# A Nanobody on AlpA: Reading an Interface Built Around One Proline

Let's start with a single proline. It sits in a loop of the target, and in the starting model four binder side chains crowd around it. The target is AlpA, a phage transcriptional regulator from Burkholderiaceae, and the binder is a nanobody. Nothing here has been made or tested in a laboratory: the structures are computed, and every effect on binding is a prediction.

Target, AlpA: MANKSTPTEARLVLPQDGVSRFTQIAAFLPFSRETWRKLVRDGKAPQPIRIGDRCTVWKNADIHAWLASPNTYQVN

Starting nanobody: QVKLEESGGGLVQAGGSLRLSCAASERPENIIYMAWFRQAPGAEREFVAVIFILFGTTYYADSVKGRFTISRDNAKVTVYLQMNNLKREDTAVYFCAVLRIVRGGSDLVLELYWGQGTQVTVSS

Here is the predicted structure of the unmutated complex.
Amino acid sequence: MANKSTPTEARLVLPQDGVSRFTQIAAFLPFSRETWRKLVRDGKAPQPIRIGDRCTVWKNADIHAWLASPNTYQVN
Amino acid sequence: QVKLEESGGGLVQAGGSLRLSCAASERPENIIYMAWFRQAPGAEREFVAVIFILFGTTYYADSVKGRFTISRDNAKVTVYLQMNNLKREDTAVYFCAVLRIVRGGSDLVLELYWGQGTQVTVSS
Repeated sequence: MANKSTPTEARLVLPQDGVSRFTQIAAFLPFSRETWRKLVRDGKAPQPIRIGDRCTVWKNADIHAWLASPNTYQVN
Repeated sequence: QVKLEESGGGLVQAGGSLRLSCAASERPENIIYMAWFRQAPGAEREFVAVIFILFGTTYYADSVKGRFTISRDNAKVTVYLQMNNLKREDTAVYFCAVLRIVRGGSDLVLELYWGQGTQVTVSS
């Protein structure tokens, strides 16, 4: 049986350089993967980078920019 | 250290309304978003609504769209969840969460804080 704690706080670190998979950025997002995918599809969140046929990542710099201004984010 | 105080829960009949409040002890410029989650007995905690502080961008879970509205009062760093047309399945403990940015250093450092929760019970 796994013990679940109910933390009152957590510290989350996203490096400014490099890339992250969705599971790494999910800690910063309040909503589901489905909502994130919709935002990406609609150009309202950073576009991913495919590495091979099984690896999808996002640039950390783009995630930082998105967190700062989600409703004004535009894909370049 | 951020303190969160939720209030406004209670017992309400189906079809009724409640307004939850969450007050954060943090400056608005240090907050990325504030959000509401809920957890029914025996279930995993689920997302309800979020407001991103800088521009007021909001997102809602599909199950509450059109019935719930998240808003804020910038002067007090307080968020509200207006819950209308309540249903029995809305019964849960509602938690406030805040994601703040920790300034300094080269990396983006964020802290996620949770409130203690406030019970909402919807009766028929």

Numbering simply runs along each chain as shown, not by an antibody scheme.

The proline is target Pro30. Binder Tyr33, Phe37, Phe47 and Val50 rest against it, and Tyr59 covers target Phe31 and Leu39 next door. The second binding loop reaches a helical face, where Phe52 meets target Trp66 and Pro70. The third loop runs along a target strand, with backbone hydrogen bonds from Leu108, Leu110 and Leu112 to target Leu14, Leu12 and Ala10. Near that strand sit two charges, target Glu9 and Arg11.

Each mutant below is compared with the running best, which at first is the starting nanobody.

## Glu111Tyr with Tyr113Leu

Here Glu111Tyr plus Tyr113Leu is predicted to keep binding steady, so neither substitution is carried forward. Binder Glu111 forms a salt bridge with target Arg11; Tyr111 replaces it with a hydrogen bond and also touches target Glu9. Tyr113 gives up its hydrogen bond to Glu9, while Leu113 lies on target Thr8 and Glu9. Binder Arg100 now forms a salt bridge with Glu9. Gains and losses probably cancel.

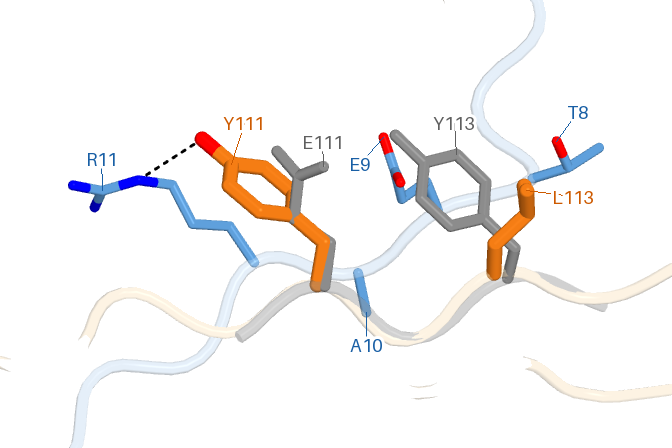
Close-up of Glu111Tyr and Tyr113Leu with target Thr8, Glu9, Ala10 and Arg11; the old side chains are gray, the new ones orange and the target's residues blue. Dashes in these pictures mark polar contacts in a single prediction; the text follows the consensus of the predictions, so the two can differ.

## Glu111Tyr alone

Predicted binding affinity following Glu111Tyr turns out about unchanged, and the starting nanobody remains the running best. Tyr111 keeps hold of target Arg11, through a hydrogen bond and packing instead of a salt bridge. Elsewhere, binder Phe52 picks up target Phe31. A likely reading is that a polar aromatic ring can stand in for the negative charge here.

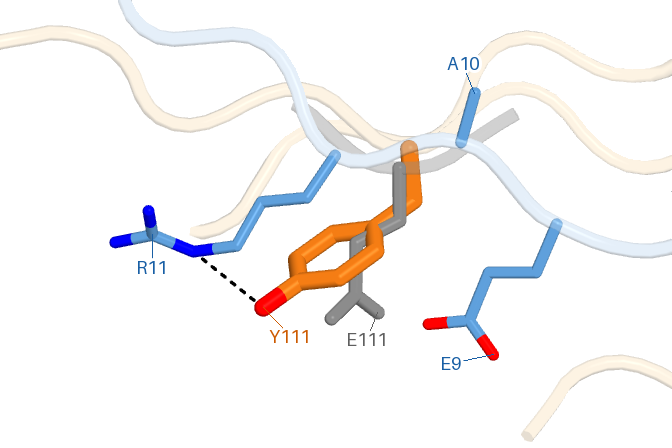
Close-up of Glu111Tyr with target Glu9, Ala10 and Arg11.

## Phe55Gly

Once the Phe55Gly variant is adopted, the binder is predicted to bind the target more tightly. The substitution is carried forward. In the second loop, Phe55 had only target Ser69 to lean on. Gly55 drops that contact, and its backbone makes a hydrogen bond to target Asn71. Perhaps a large greasy ring simply gains little from a small polar serine.

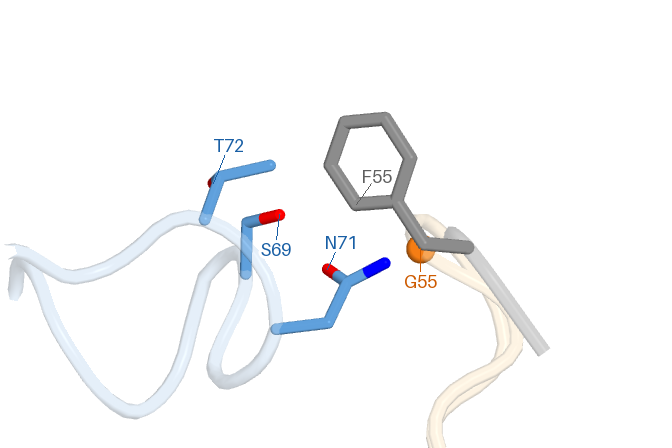
Close-up of Phe55Gly with target Ser69, Asn71 and Thr72.

## Leu110Ala with Glu111Tyr

The Leu110Ala and Glu111Tyr substitutions together are predicted to enhance affinity for the target, and both join the running best. Ala110 keeps the backbone hydrogen bond with target Leu12 and still touches target Phe28. Tyr111 again trades the salt bridge with target Arg11 for a hydrogen bond and packing, and reaches Glu9. Nearby, binder Ser106 meets target Gln16 and Leu108 meets Phe28. Since Glu111Tyr alone looked neutral in the starting nanobody, the smaller Ala110 may be what helps, but it is not tested by itself.

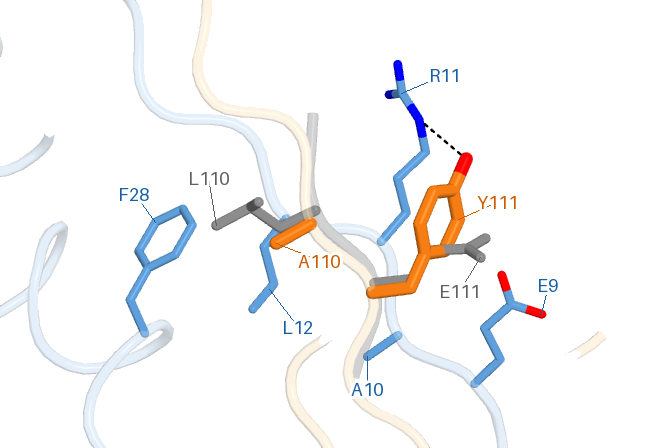
Close-up of Leu110Ala and Glu111Tyr with target Glu9, Ala10, Arg11, Leu12 and Phe28.

## Tyr33Ile with Ser106Leu and Asp107Tyr

If Tyr33Ile, Ser106Leu and Asp107Tyr are made, the binder is predicted to bind the target far worse; all three are dropped. Ile33 still rests on target Pro30, and Leu106 gains a backbone hydrogen bond with Gln16. But Asp107 loses its side chain's hydrogen bond to the backbone of Gln16, with Tyr107 lying on target Val13 and Pro15 instead. The whole binder shifts, and Phe47 and Val50 come away from Pro30. Losing that shared grip on the proline plausibly hurts, though we can't say which substitution causes it.

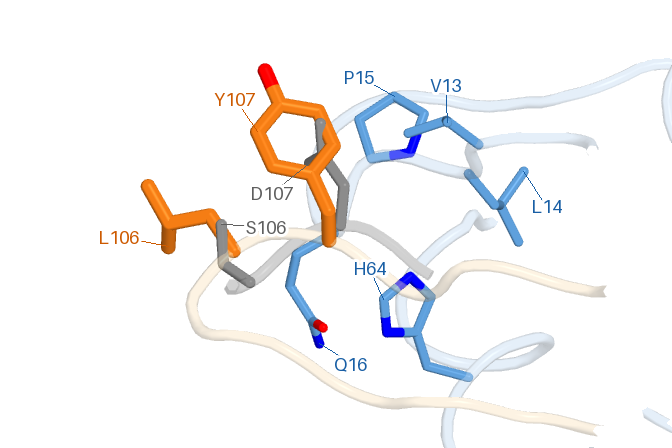
Close-up of Ser106Leu and Asp107Tyr with target Val13, Leu14, Pro15, Gln16 and His64.

## Ile101Arg with Tyr113Leu

Here Ile101Arg plus Tyr113Leu is predicted to raise binding, and both are carried forward. Residue 101 makes no lasting contact with the target before or after. Leu113 spreads over target Thr8 and Glu9, where Tyr113 touched only Glu9. Binder Arg100 gains a salt bridge with Glu9, while Leu108 loses its packing on target Leu14. The new pairing of opposite charges may contribute, but the two substitutions arrive together and can't be separated.

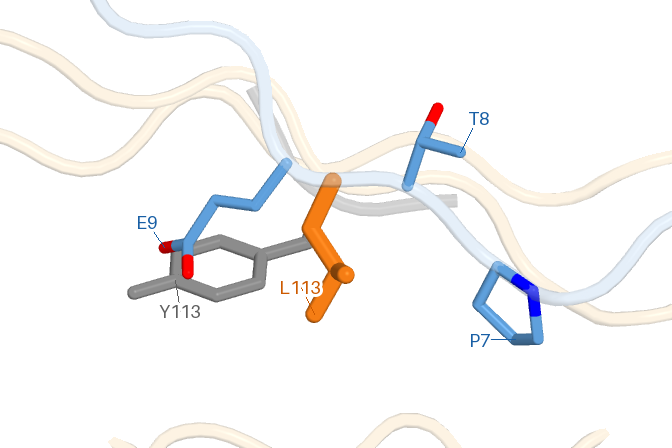
Close-up of Tyr113Leu with target Pro7, Thr8 and Glu9.

## Val50Phe with Gly55Leu and Arg101Ile

Predicted binding affinity following Val50Phe, Gly55Leu and Arg101Ile turns out much lower, so the running best stands. Phe50 actually touches more than Val50 did, adding target Phe31 to Pro30. Leu55 finds no lasting contact and loses the backbone hydrogen bond to target Asn71; binder Thr57 loses one to Asn71's backbone. Residue 101 remains out of contact. Phe50 may be too bulky beside the proline, but any of the three could be to blame.

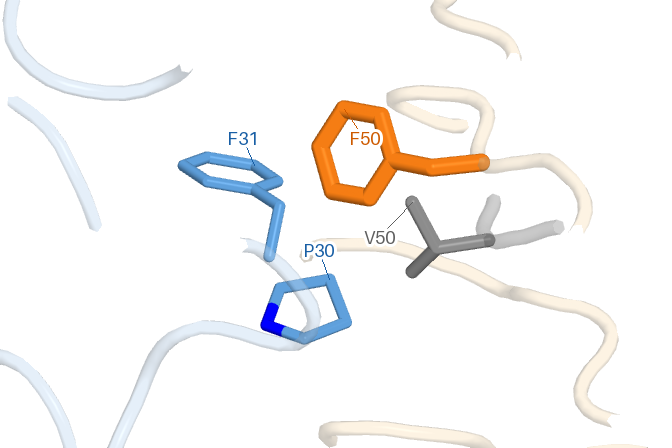
Close-up of Val50Phe with target Pro30 and Phe31.

## Tyr33Leu with Leu54Phe and Tyr111Glu

Once the Tyr33Leu, Leu54Phe and Tyr111Glu variant is adopted, the binder is predicted to bind the target much more loosely. None is kept. Leu33 stays on target Pro30 but can't make Tyr33's hydrogen bond to the backbone of Phe28. Phe54 only grazes target Ala68 and Ser69. Glu111 lets go of Arg11 and ends up near Glu9, while binder Arg100 loses its salt bridge with Glu9. Two negative charges close together are a plausible part of the cost, one we can't isolate.

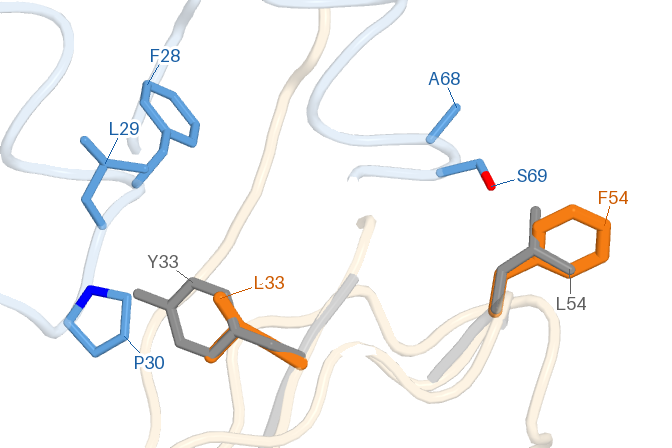
Close-up of Tyr33Leu and Leu54Phe with target Phe28, Leu29, Pro30, Ala68 and Ser69.

## Tyr59Ala

The Tyr59Ala substitution is predicted to reduce affinity for the target, and Tyr59 stays. This one is a clean single change. Tyr59 covers target Phe31 and Leu39; Ala59 merely brushes Phe31 and misses Leu39. Binder Tyr33 also loses its hydrogen bond to the backbone of Phe28. Alanine is probably too small to cover this greasy patch.

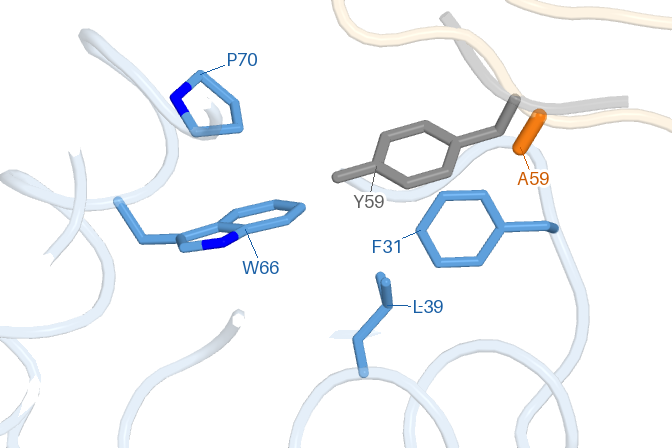
Close-up of Tyr59Ala with target Phe31, Leu39, Trp66 and Pro70.

## Gly55Thr

If Gly55Thr is made, the binder is predicted to bind the target about equally well; the running best keeps Gly55. Thr55 rests on target Ser69 but gives up the glycine's backbone hydrogen bond to Asn71. Binder Thr57 loses its bond to Asn71's backbone too. The small new contact may make up for these losses, so the glycine doesn't look essential.

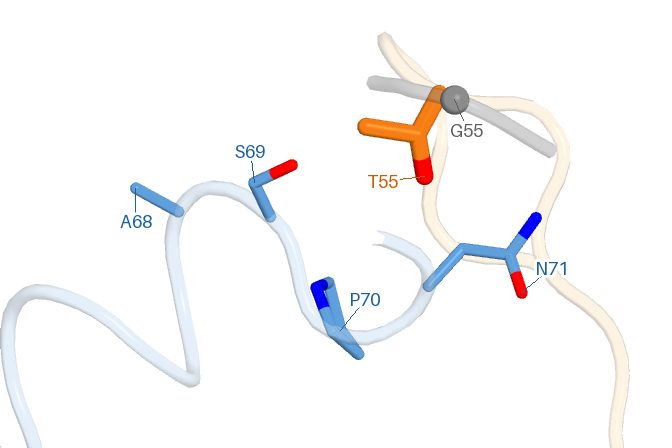
Close-up of Gly55Thr with target Ala68, Ser69, Pro70 and Asn71.

## Ile32Lys with Arg100Lys

Here Ile32Lys plus Arg100Lys is predicted to lower binding sharply, and both are discarded. Ile32 sits on target Leu67, whereas Lys32 barely reaches Leu67 and Ala68. Lys100 is still positive, yet it loses Arg100's salt bridge with target Glu9. Setting a charge beside greasy Leu67 is a likely penalty, but the lost salt bridge may matter as well.

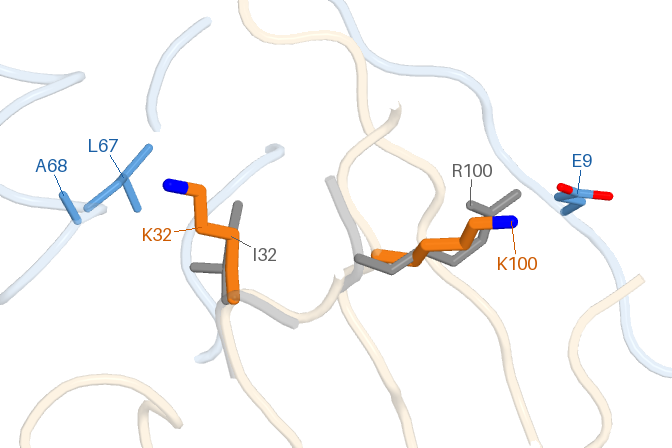
Close-up of Ile32Lys and Arg100Lys with target Glu9, Leu67 and Ala68.

## Ile32Leu with Phe52Trp and Leu54Gly

Predicted binding affinity following Ile32Leu, Phe52Trp and Leu54Gly turns out higher, and all three enter the running best. Trp52 keeps Phe52's contacts with target Trp66 and Pro70, adds Pro30, and makes a hydrogen bond to the backbone of Leu67. Leu32 only skims Leu67 and Ala68, and Gly54 leaves Ser69 altogether. Tryptophan's larger, partly polar ring system is the likeliest help, though no single change is isolated.

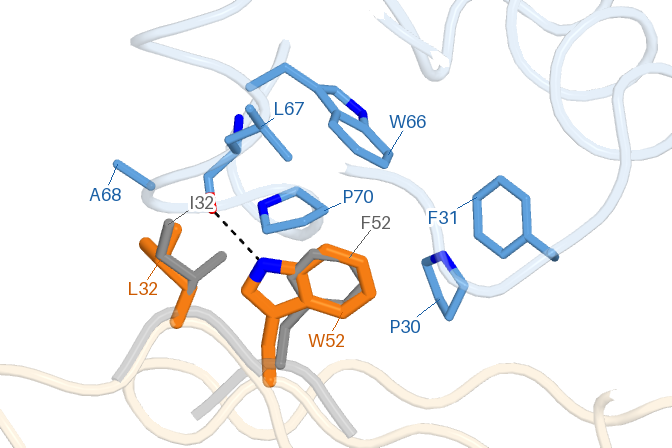
Close-up of Ile32Leu and Phe52Trp with target Pro30, Phe31, Trp66, Leu67, Ala68 and Pro70.

## Thr57Arg with Tyr59Leu and Leu108Met

Once the Thr57Arg, Tyr59Leu and Leu108Met variant is adopted, the binder is predicted to bind the target more loosely, so none is kept. Leu59 still covers target Phe31 and Leu39. Met108 keeps the backbone hydrogen bond with Leu14 and adds packing on Leu14 and Leu67. Arg57, however, loses Thr57's hydrogen bonds to Asn71 and lies close to target Lys44. Repulsion between those positive charges is a reasonable suspect, not a proven one.

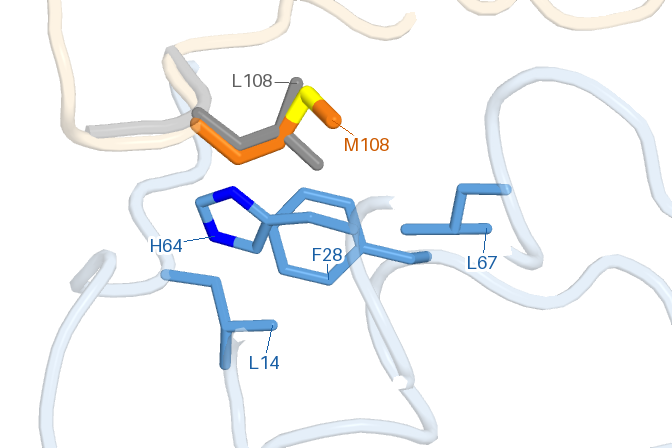
Close-up of Leu108Met with target Leu14, Phe28, His64 and Leu67.

## Arg100Tyr with Leu108Ser and Ala110Met

The Arg100Tyr, Leu108Ser and Ala110Met substitutions are together predicted to be roughly neutral with respect to affinity for the target, and the running best is unchanged. Tyr100 swaps the salt bridge with target Glu9 for a hydrogen bond. Ser108 leaves Phe28 and His64 but bonds to Gln16, and Met110 adds Leu67 to Phe28. Both keep their backbone bonds to the target strand. Met110's extra greasy contact may offset what Ser108 gives up.

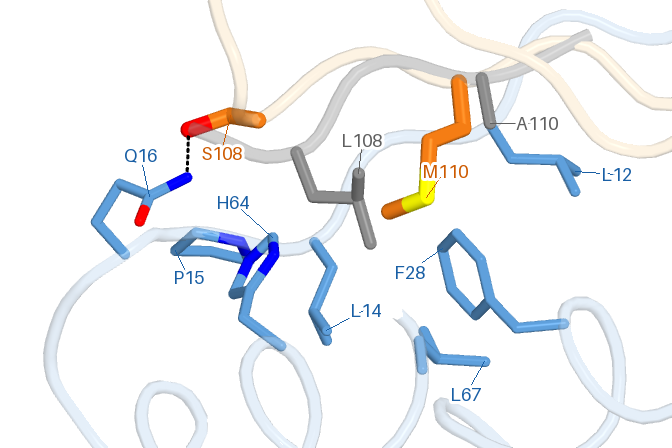
Close-up of Leu108Ser and Ala110Met with target Leu12, Leu14, Pro15, Gln16, Phe28, His64 and Leu67.

## Tyr33Trp

If Tyr33Trp is made, the binder is predicted to bind the target about equally well, and Tyr33 stays in the running best. Trp33 repeats the tyrosine's contacts: packing on target Phe28 and Pro30, and a hydrogen bond to the backbone of Phe28. Binder Trp52 loses touch with Pro30. Either aromatic side chain, each with a polar group, seems to suit this spot.

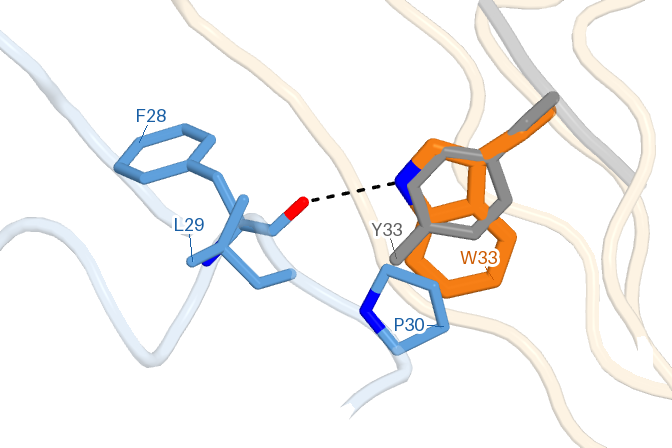
Close-up of Tyr33Trp with target Phe28, Leu29 and Pro30.

## Leu32Phe with Leu112Phe and Leu113Asn

Here Leu32Phe, Leu112Phe and Leu113Asn are predicted to keep binding about steady, and none is carried forward. Phe32 settles on target Leu67 and Ala68. Phe112 keeps the backbone hydrogen bond with Ala10. Asn113 leaves Pro7 but bonds to Glu9 and to the backbone of Thr8. Meanwhile, binder Thr57 loses its packing and one hydrogen bond at target Asn71, which may balance the gains.

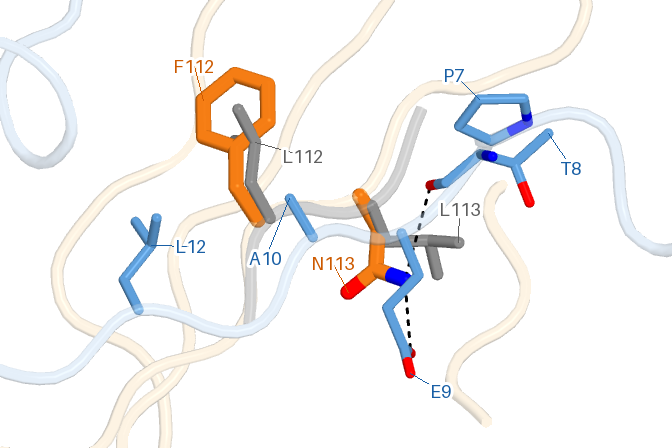
Close-up of Leu112Phe and Leu113Asn with target Pro7, Thr8, Glu9, Ala10 and Leu12.

## Ser106Ile

Predicted binding affinity following Ser106Ile turns out about unchanged, and Ser106 is retained. Both side chains rest on target Gln16. Thr57 again loses packing and a hydrogen bond at Asn71, with no clear predicted cost. Contact with Gln16 apparently doesn't depend on whether residue 106 is polar or greasy.

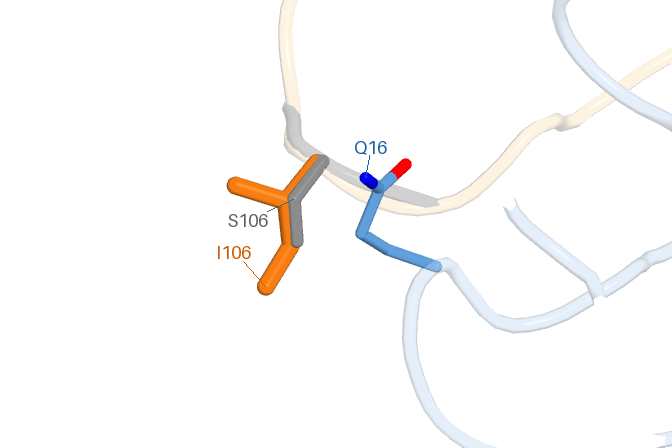
Close-up of Ser106Ile with target Gln16.

## Leu108Tyr with Ala110Val

Once the Leu108Tyr and Ala110Val variant is adopted, the binder is predicted to bind the target more loosely; the running best holds. Val110 keeps its backbone hydrogen bond with target Leu12 and packs on Leu12 and Phe28. Tyr108 loses the backbone bond to Leu14, leaves Phe28 and His64, and just grazes Gln16. Breaking that strand pairing is a plausible cause, although Val110 isn't tested separately.

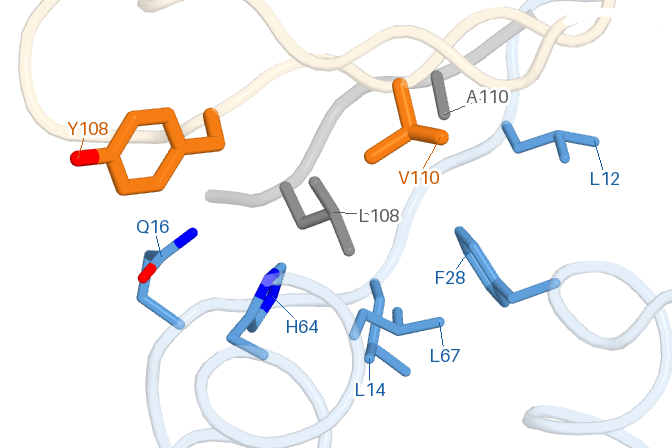
Close-up of Leu108Tyr and Ala110Val with target Leu12, Leu14, Gln16, Phe28, His64 and Leu67.

## The design that stands

The overall best is the mutant that adopted Ile32Leu, Phe52Trp and Leu54Gly, on top of Phe55Gly, Leu110Ala, Glu111Tyr, Ile101Arg and Tyr113Leu. It is predicted to bind far better than the starting nanobody.

Final nanobody: QVKLEESGGGLVQAGGSLRLSCAASERPENILYMAWFRQAPGAEREFVAVIWIGGGTTYYADSVKGRFTISRDNAKVTVYLQMNNLKREDTAVYFCAVLRRVRGGSDLVAYLLWGQGTQVTVSS

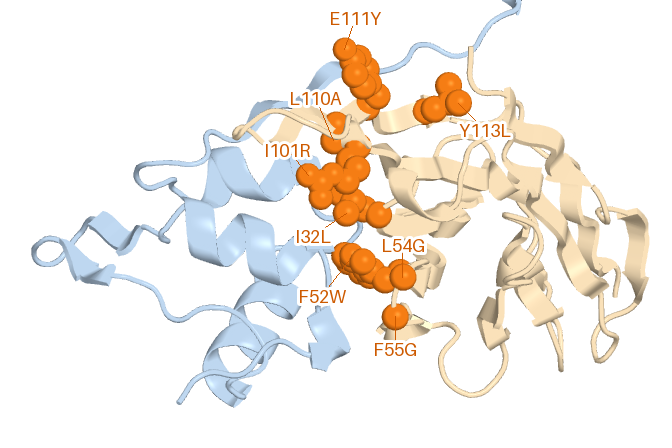
The whole final complex, with the target pale blue, the binder pale orange, and the side chains that differ from the start shown as orange spheres.

## What this target wants from a binder

Around target Pro30 and Phe31, the predictions favor greasy and aromatic side chains. Tyrosine or tryptophan suits position 33, and tyrosine at 59 clearly beats alanine. Val50 is the safer choice, since Phe50 appears only in a much weaker triple mutant.

On the helical face, a broad aromatic at 52 looks promising against Trp66 and Pro70, with its benefit still tied to two companions. Position 32 accepts leucine or phenylalanine in the mutants seen, while lysine there is suspect. Position 55 does better with glycine than with phenylalanine, and threonine does about as well. At 57, threonine looks wiser than arginine, given target Lys44.

Along the strand, preserve the backbone hydrogen bonds from 108, 110 and 112. Small Ala110 works well, though methionine is tolerated in one combination. Near target Glu9 and Arg11, the predictions favor Tyr111 and a positive or hydrogen-bonding residue at 100; a glutamate that drifts toward Glu9 is best avoided. Leucine serves at 113, and asparagine may too.

Finally, counting contacts isn't enough. Phe50 and Met108 both gain some in mutants predicted to bind worse, so ask whether size, charge and polarity fit the place where each side chain lands.